The target is an archaeal Lrp/AsnC family transcriptional regulator: MVHAFILISVRSGIEKNVVSKIKDIHGVLAVHEIFGEWDIISEVDVDSITALDRFVSERLRIIEGVRMTSTLIVKK

The starting binder is a nanobody: QVQLQESGGGLVQPGGSLRLSCAASGDISSSEFLGWYRQSPGKQRELVATIMGSGNAFHVYSVKGRFTISRENAKNAWYLQMNSLKPEDTGVYYCHALDSDGDESWGQGTQVTVSS

Folding the sequences together gives this model.
Amino acid sequence: MVHAFILISVRSGIEKNVVSKIKDIHGVLAVHEIFGEWDIISEVDVDSITALDRFVSERLRIIEGVRMTSTLIVKK
Amino acid sequence: QVQLQESGGGLVQPGGSLRLSCAASGDISSSEFLGWYRQSPGKQRELVATIMGSGNAFHVYSVKGRFTISRENAKNAWYLQMNSLKPEDTGVYYCHALDSDGDESWGQGTQVTVSS
């Protein structure tokens, strides 16, 4: 299992929509709208580094209005 | 792995203020995240605020304008200034640290009770 925090930057005004789309994805433990340089933080548990990369590329970055992501992996 | 200890919790009336402190047993200057979480009765632990190694702070929307996170690297400490407290802010507050190597630490929690 890989545990990670993902910071997400989105187009202004769609934060709640993006949170709504993320929160029900398998592996998502928590997702919060934040304010500052980043707009959303998500906490995830996935099976592998490969699964994490796929989650970011195929589930997060495809959401309309997602600009950037930054991933911080928790050391086991 | 550093050890973390919260202080500053207590009982306060609605509209009041508290300042939480987290003391770390070691150097926090390399930490990527320093933060505060809270757990309300019957709910999961949730993020309140975090401050990055760059100094940039993030707060969840529900505390925007009321809570401010800050850090003092020289003292191995960070703080949560909580103003305009509401009953829904009641819970156990935990400090949290994640360093650049991925090492994660949690405090034991301090109770904050906002009661009318």

The site is mostly β-strand. It includes a hydrophobic patch of target residues F5, L7, I41 and L72, a strand and loop running from H32 to W38, and a stretch ending at K75. Numbering is sequential along each chain, with no antibody scheme. All structures and outcomes here are computed, and none has been checked by experiment. Each mutant is built on the best design so far, called the reference.

What do F58Y and H59Y in CDR2 do together with D103E in CDR3?

Prediction: Binding is expected to stay about the same, so the starting design remains the reference. Y58 covers target I34, G36, E37 and W38 as the phenylalanine does. Y59 keeps a backbone hydrogen bond to target F35 but no longer rests against it, and E103 preserves the salt bridge to target K75.

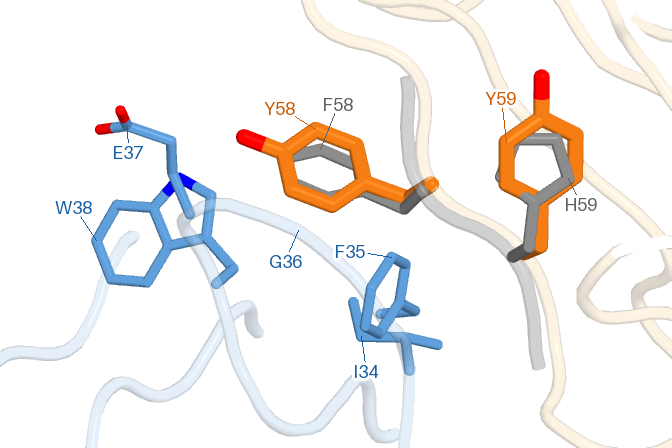
F58Y and H59Y beside target I34 to W38, with old side chains gray, new ones orange and target residues blue. Here and below, any dashes link polar atoms that lie close in one sampled model; only those that persist from model to model count as bonds in the text.

How does F58L fare?

Prediction: This mutant is predicted to bind far better and becomes the reference. Leucine keeps target I34, G36 and W38 while letting go of E37. Binder M52 now reaches target W38 and binder Y61 settles against target E33, though binder E32 slips off target L72. A smaller hydrophobic side chain may let this face of the nanobody seat more snugly.

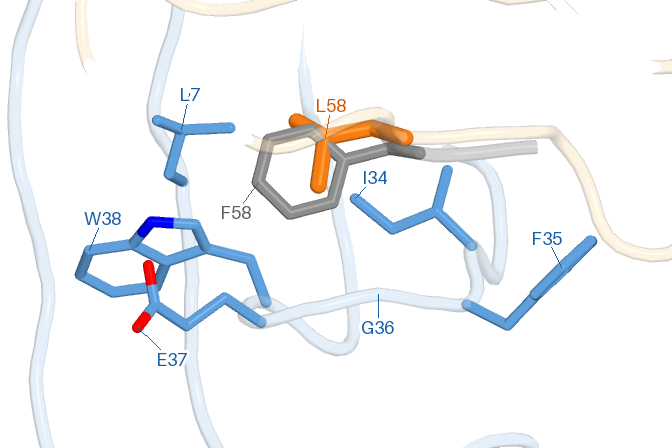
F58L with target L7 and I34 to W38.

What about G102S in CDR3?

Prediction: Modelled binding hardly moves, and glycine stays. Serine retains the backbone hydrogen bond with target K75, adds a bond to the backbone of I73, and leans on V74 and K75. The extra contacts bring no clear benefit.

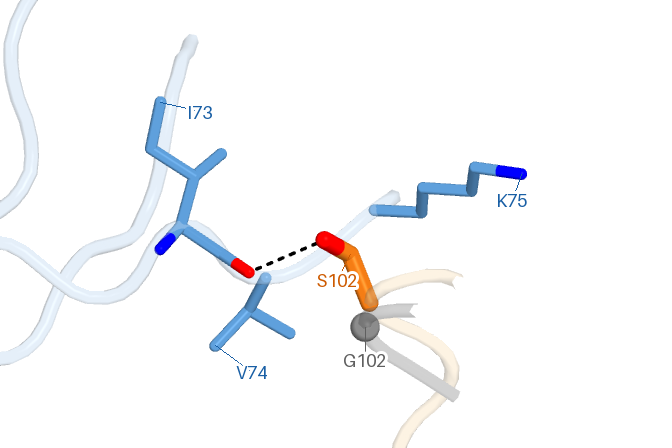
G102S beside target I73, V74 and K75.

Does D101S, next door, matter?

Prediction: The mutant is predicted to bind about as well as the reference, which stands. Either side chain only grazes target K75, so the aspartate's charge appears to contribute little.

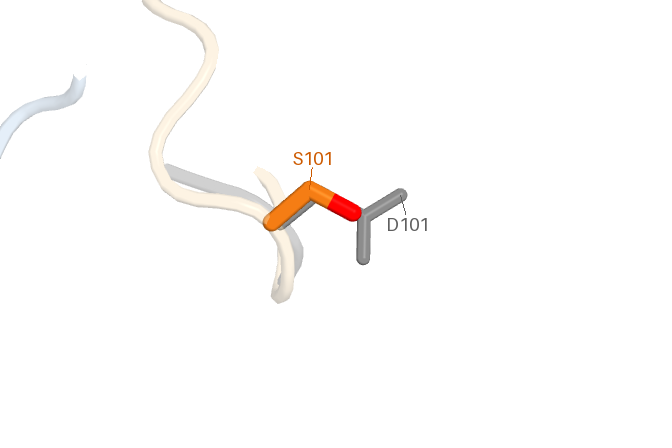
D101S, with no target residue close enough to draw.

What happens with F33M in CDR1?

Prediction: The substitution is predicted to stabilize the complex and is carried forward. Phenylalanine touches target F5, L7, I41 and L72, whereas methionine keeps only F5 and L72. Elsewhere, binder S54 gains a hydrogen bond to target E37, and binder M52 leaves target W38. A flexible hydrophobic chain may fit this patch more comfortably than a rigid ring, even while touching less of it.

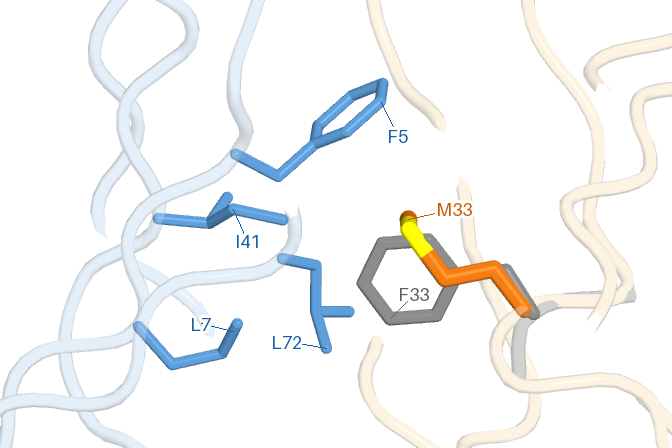
F33M against target F5, L7, I41 and L72.

What does D103E do on its own?

Prediction: No real change in binding is expected, and the reference holds. The aspartate's salt bridge to target K75 gives way to a glancing contact, which suggests that this charge pair is dispensable.

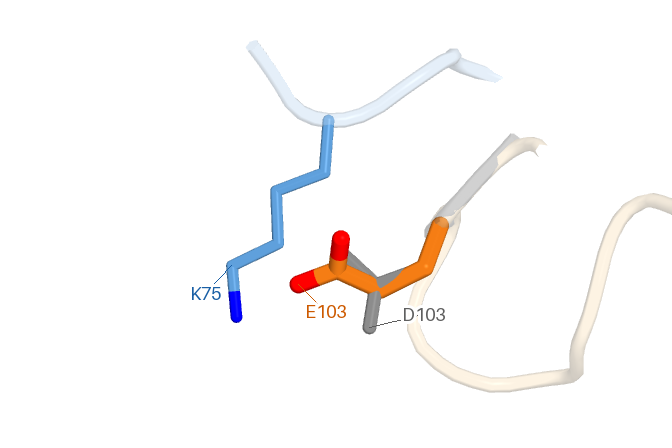
D103E near target K75.

How about E32D, M52L and S100E, one in each CDR?

Prediction: The trio is predicted to bind worse and is dropped. Position 32 still skims target L72, position 52 still meets target L7, and position 100 has no lasting contact either way. Binder S54 loses its bond to target E37, and binder L98 loses target L72, but no single substitution can be blamed.

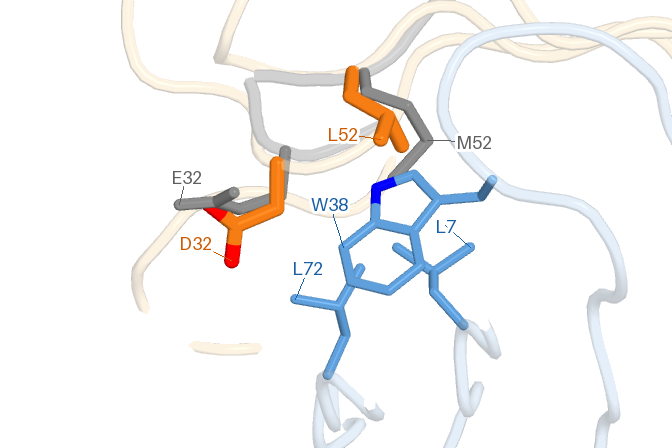
M52L and E32D with target L7, W38 and L72.

What if CDR2 takes S54N, N56H and H59R together?

Prediction: They are predicted to destabilize the complex and are not kept. N54 still hydrogen-bonds to target E37, and R59 holds the backbone bond with target F35. H56 touches E37 but lacks the asparagine's hydrogen bond to it, a plausible cost that this mutant does not isolate.

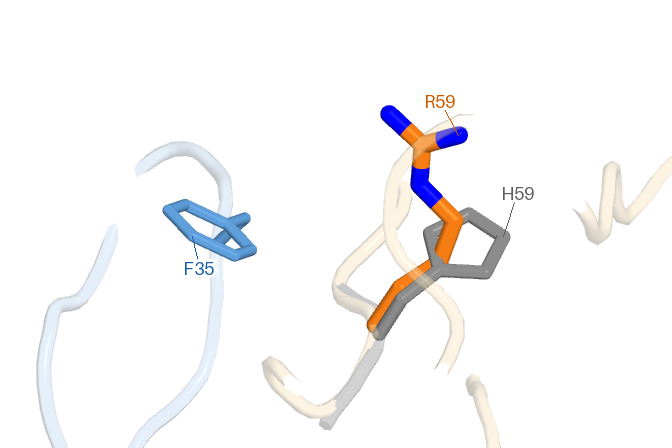
H59R beside target F35.

What does L58K do in CDR2?

Prediction: The mutant is predicted to bind far worse, so leucine stays. In the reference, leucine lies against target I34, G36, E37 and W38, while with lysine no reliable arrangement of the complex emerges. Burying a charge beside I34 and W38 probably costs more than the nearby E37 can repay.

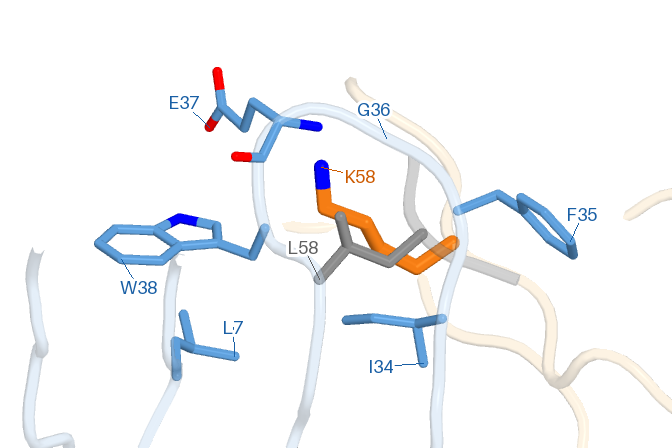
L58K with target L7 and I34 to W38.

And S54P, in the same loop?

Prediction: Proline is predicted to destabilize the complex and is set aside. Serine hydrogen-bonds to target E37, whereas proline has no donor and makes no consistent contact. The missing bond or a more constrained loop could be responsible.

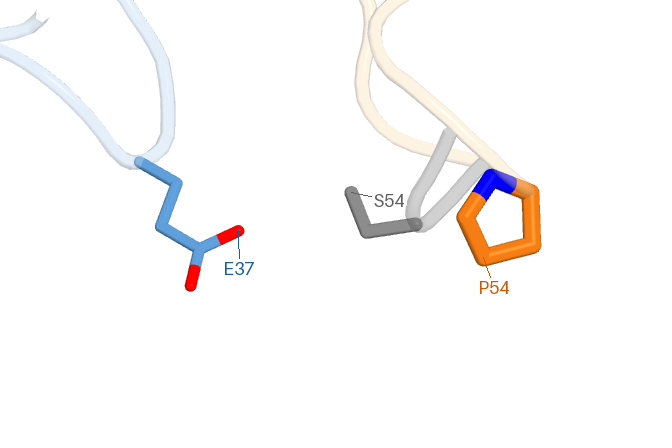
S54P near target E37.

What comes of L58F, which restores the starting residue?

Prediction: Predicted binding is far worse, and the reference keeps leucine. The ring contacts only target I34, giving up G36, E37 and W38. Binder Y61 gains contact with target I34 and F35 but loses its backbone bond to E33, and binder S54 loses its bond to target E37. The larger ring seems to shift the neighboring backbone out of place.

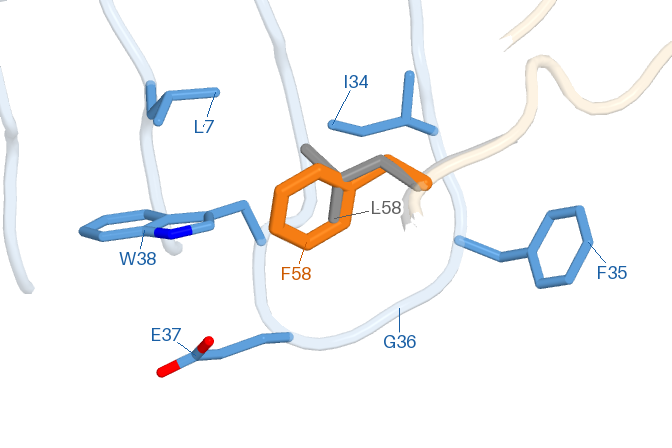
L58F with target L7 and I34 to W38.

How does D101S behave now that the binder carries M33?

Prediction: Once again the computed stability is essentially unchanged, and the substitution is not adopted. Aspartate and serine both merely brush target K75.

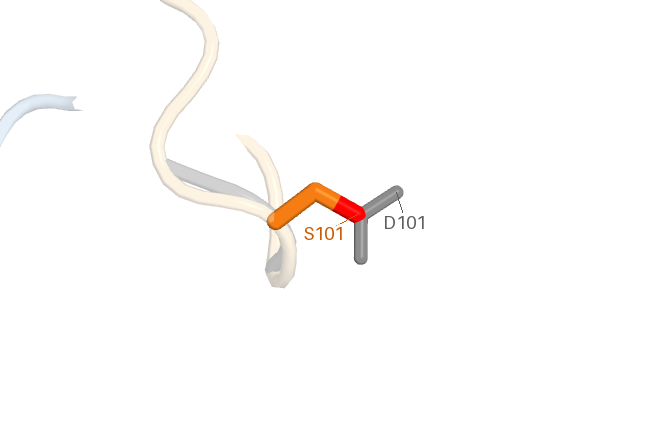
D101S, with no target residue within drawing distance.

What is the effect of G102D in CDR3?

Prediction: It is predicted to destabilize the complex severely, so glycine remains. Aspartate keeps the backbone bond to target K75 and presses against I73, V74 and K75, while binder L98 loses target F5 and binder S54 loses target E37. Since serine is tolerated here, the trouble may be the extra bulk or a charge beside hydrophobic residues.

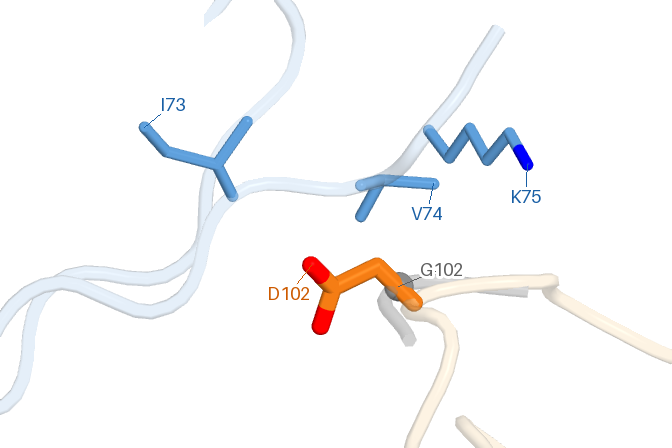
G102D beside target I73, V74 and K75.

What do S31F and E32Q in CDR1 do alongside A57P in CDR2?

Prediction: This mutant is predicted to bind better, and all three substitutions enter the reference. The contacts do not explain why. Position 31 has no stable contact before or after, position 32 still skims target L72, and P57 only grazes target F35 and G36, much as alanine does. Binder L98 loses target F5, and binder S54 loses its bond to target E37, so that bond is apparently not essential.

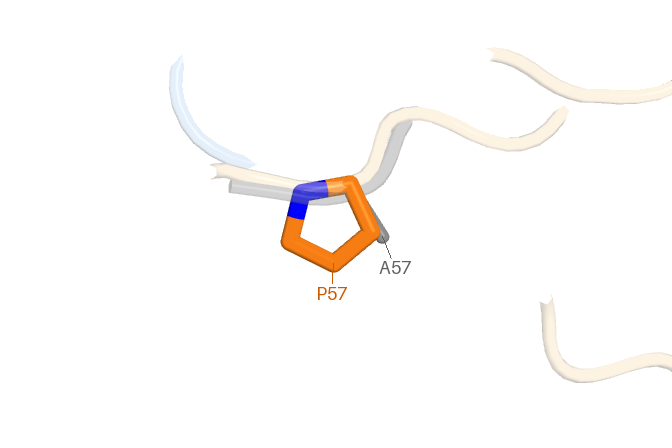
A57P, with no target residue near enough to show.

How does M33I fare in CDR1?

Prediction: Isoleucine is predicted to bind far worse, and methionine stays. Both touch target F5 and L72, and the mutant even adds contacts from binder L47 to target H32 and from binder M52 to target I41. The contacts therefore give no clear reason, though a side chain branched near the backbone may lack methionine's ability to adapt.

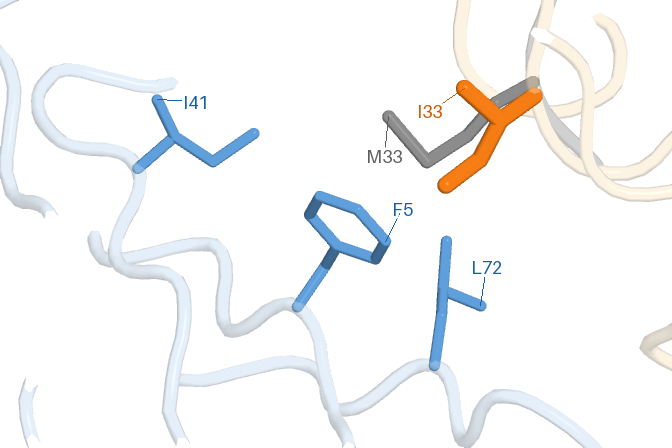
M33I against target F5, I41 and L72.

What about its neighbor, Q32Y?

Prediction: The substitution is predicted to destabilize the complex and is left out. Tyrosine lies against target L72, which glutamine hardly reaches. That added contact does not account for the decline.

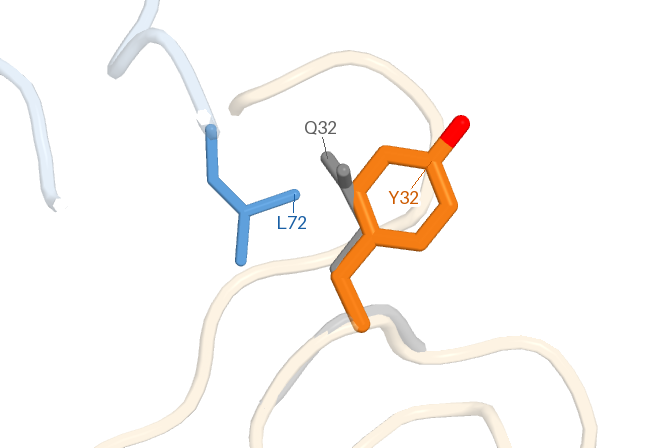
Q32Y beside target L72.

What happens when N56Y in CDR2 joins D101Q and G102F in CDR3?

Prediction: The combination is predicted to bind worse, leaving the reference as it is. Y56 rests on target G36 and E37, and its hydrogen bond now goes to the E37 backbone. Q101 stays peripheral, and F102 reaches target L72 while keeping the backbone bond to K75. Meanwhile binder M33, M52 and L58 lose target L72, L7 and G36, respectively. The new rings may displace existing packing, but their effects cannot be separated.

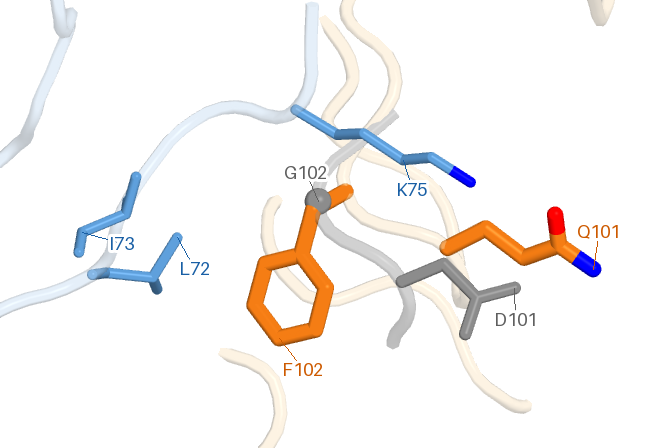
G102F and D101Q with target L72, I73 and K75.

What does M33E do?

Prediction: Glutamate is predicted to destabilize the complex greatly and is not kept. Methionine nestles against target F5 and L72, whereas this mutant cannot be placed on the target with any confidence. A carboxylate is probably a poor match for so hydrophobic a surface.

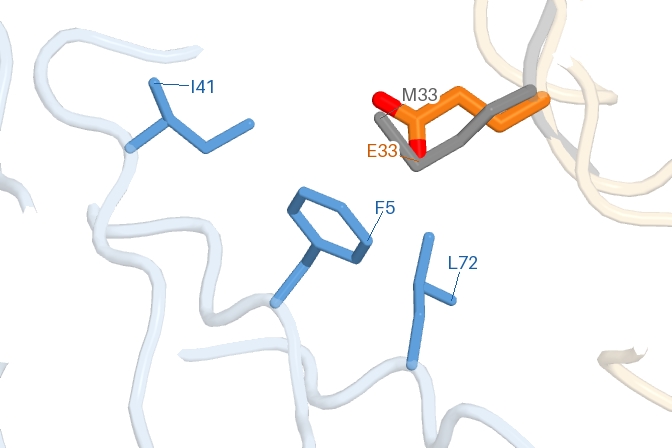
M33E laid onto the reference's pose, with target F5, I41 and L72.

The best design carries S31F, E32Q, F33M, A57P and F58L, and is predicted to bind far better than the start: QVQLQESGGGLVQPGGSLRLSCAASGDISSFQMLGWYRQSPGKQRELVATIMGSGNPLHVYSVKGRFTISRENAKNAWYLQMNSLKPEDTGVYYCHALDSDGDESWGQGTQVTVSS

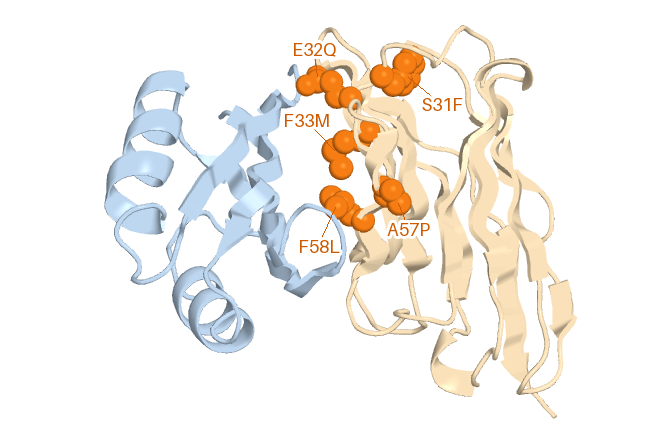
The final complex, with the target pale blue, the binder pale orange and side chains that differ from the start as orange spheres.

For this target, the predictions favor well-fitted, nonaromatic hydrophobic side chains at two binder positions. Position 58 does best with leucine against target I34, G36 and W38, and position 33 with methionine against target F5 and L72. Binder L47, M52, H96 and L98 cover more of the hydrophobic patch. Backbone hydrogen bonds tie binder H59, Y61 and G102 to target F35, E33 and K75, respectively, and binder N56 offers a polar partner to target E37.

The predictions also favor glycine or serine at binder position 102, and F31, Q32 and P57 as a group, while positions 101 and 103 tolerate modest changes. They disfavor phenylalanine or lysine at 58, phenylalanine, isoleucine or glutamate at 33, aspartate at 102, proline at 54 and tyrosine at 32. Avoid adding bulk just to gain contacts, since fit appears to matter more on this surface.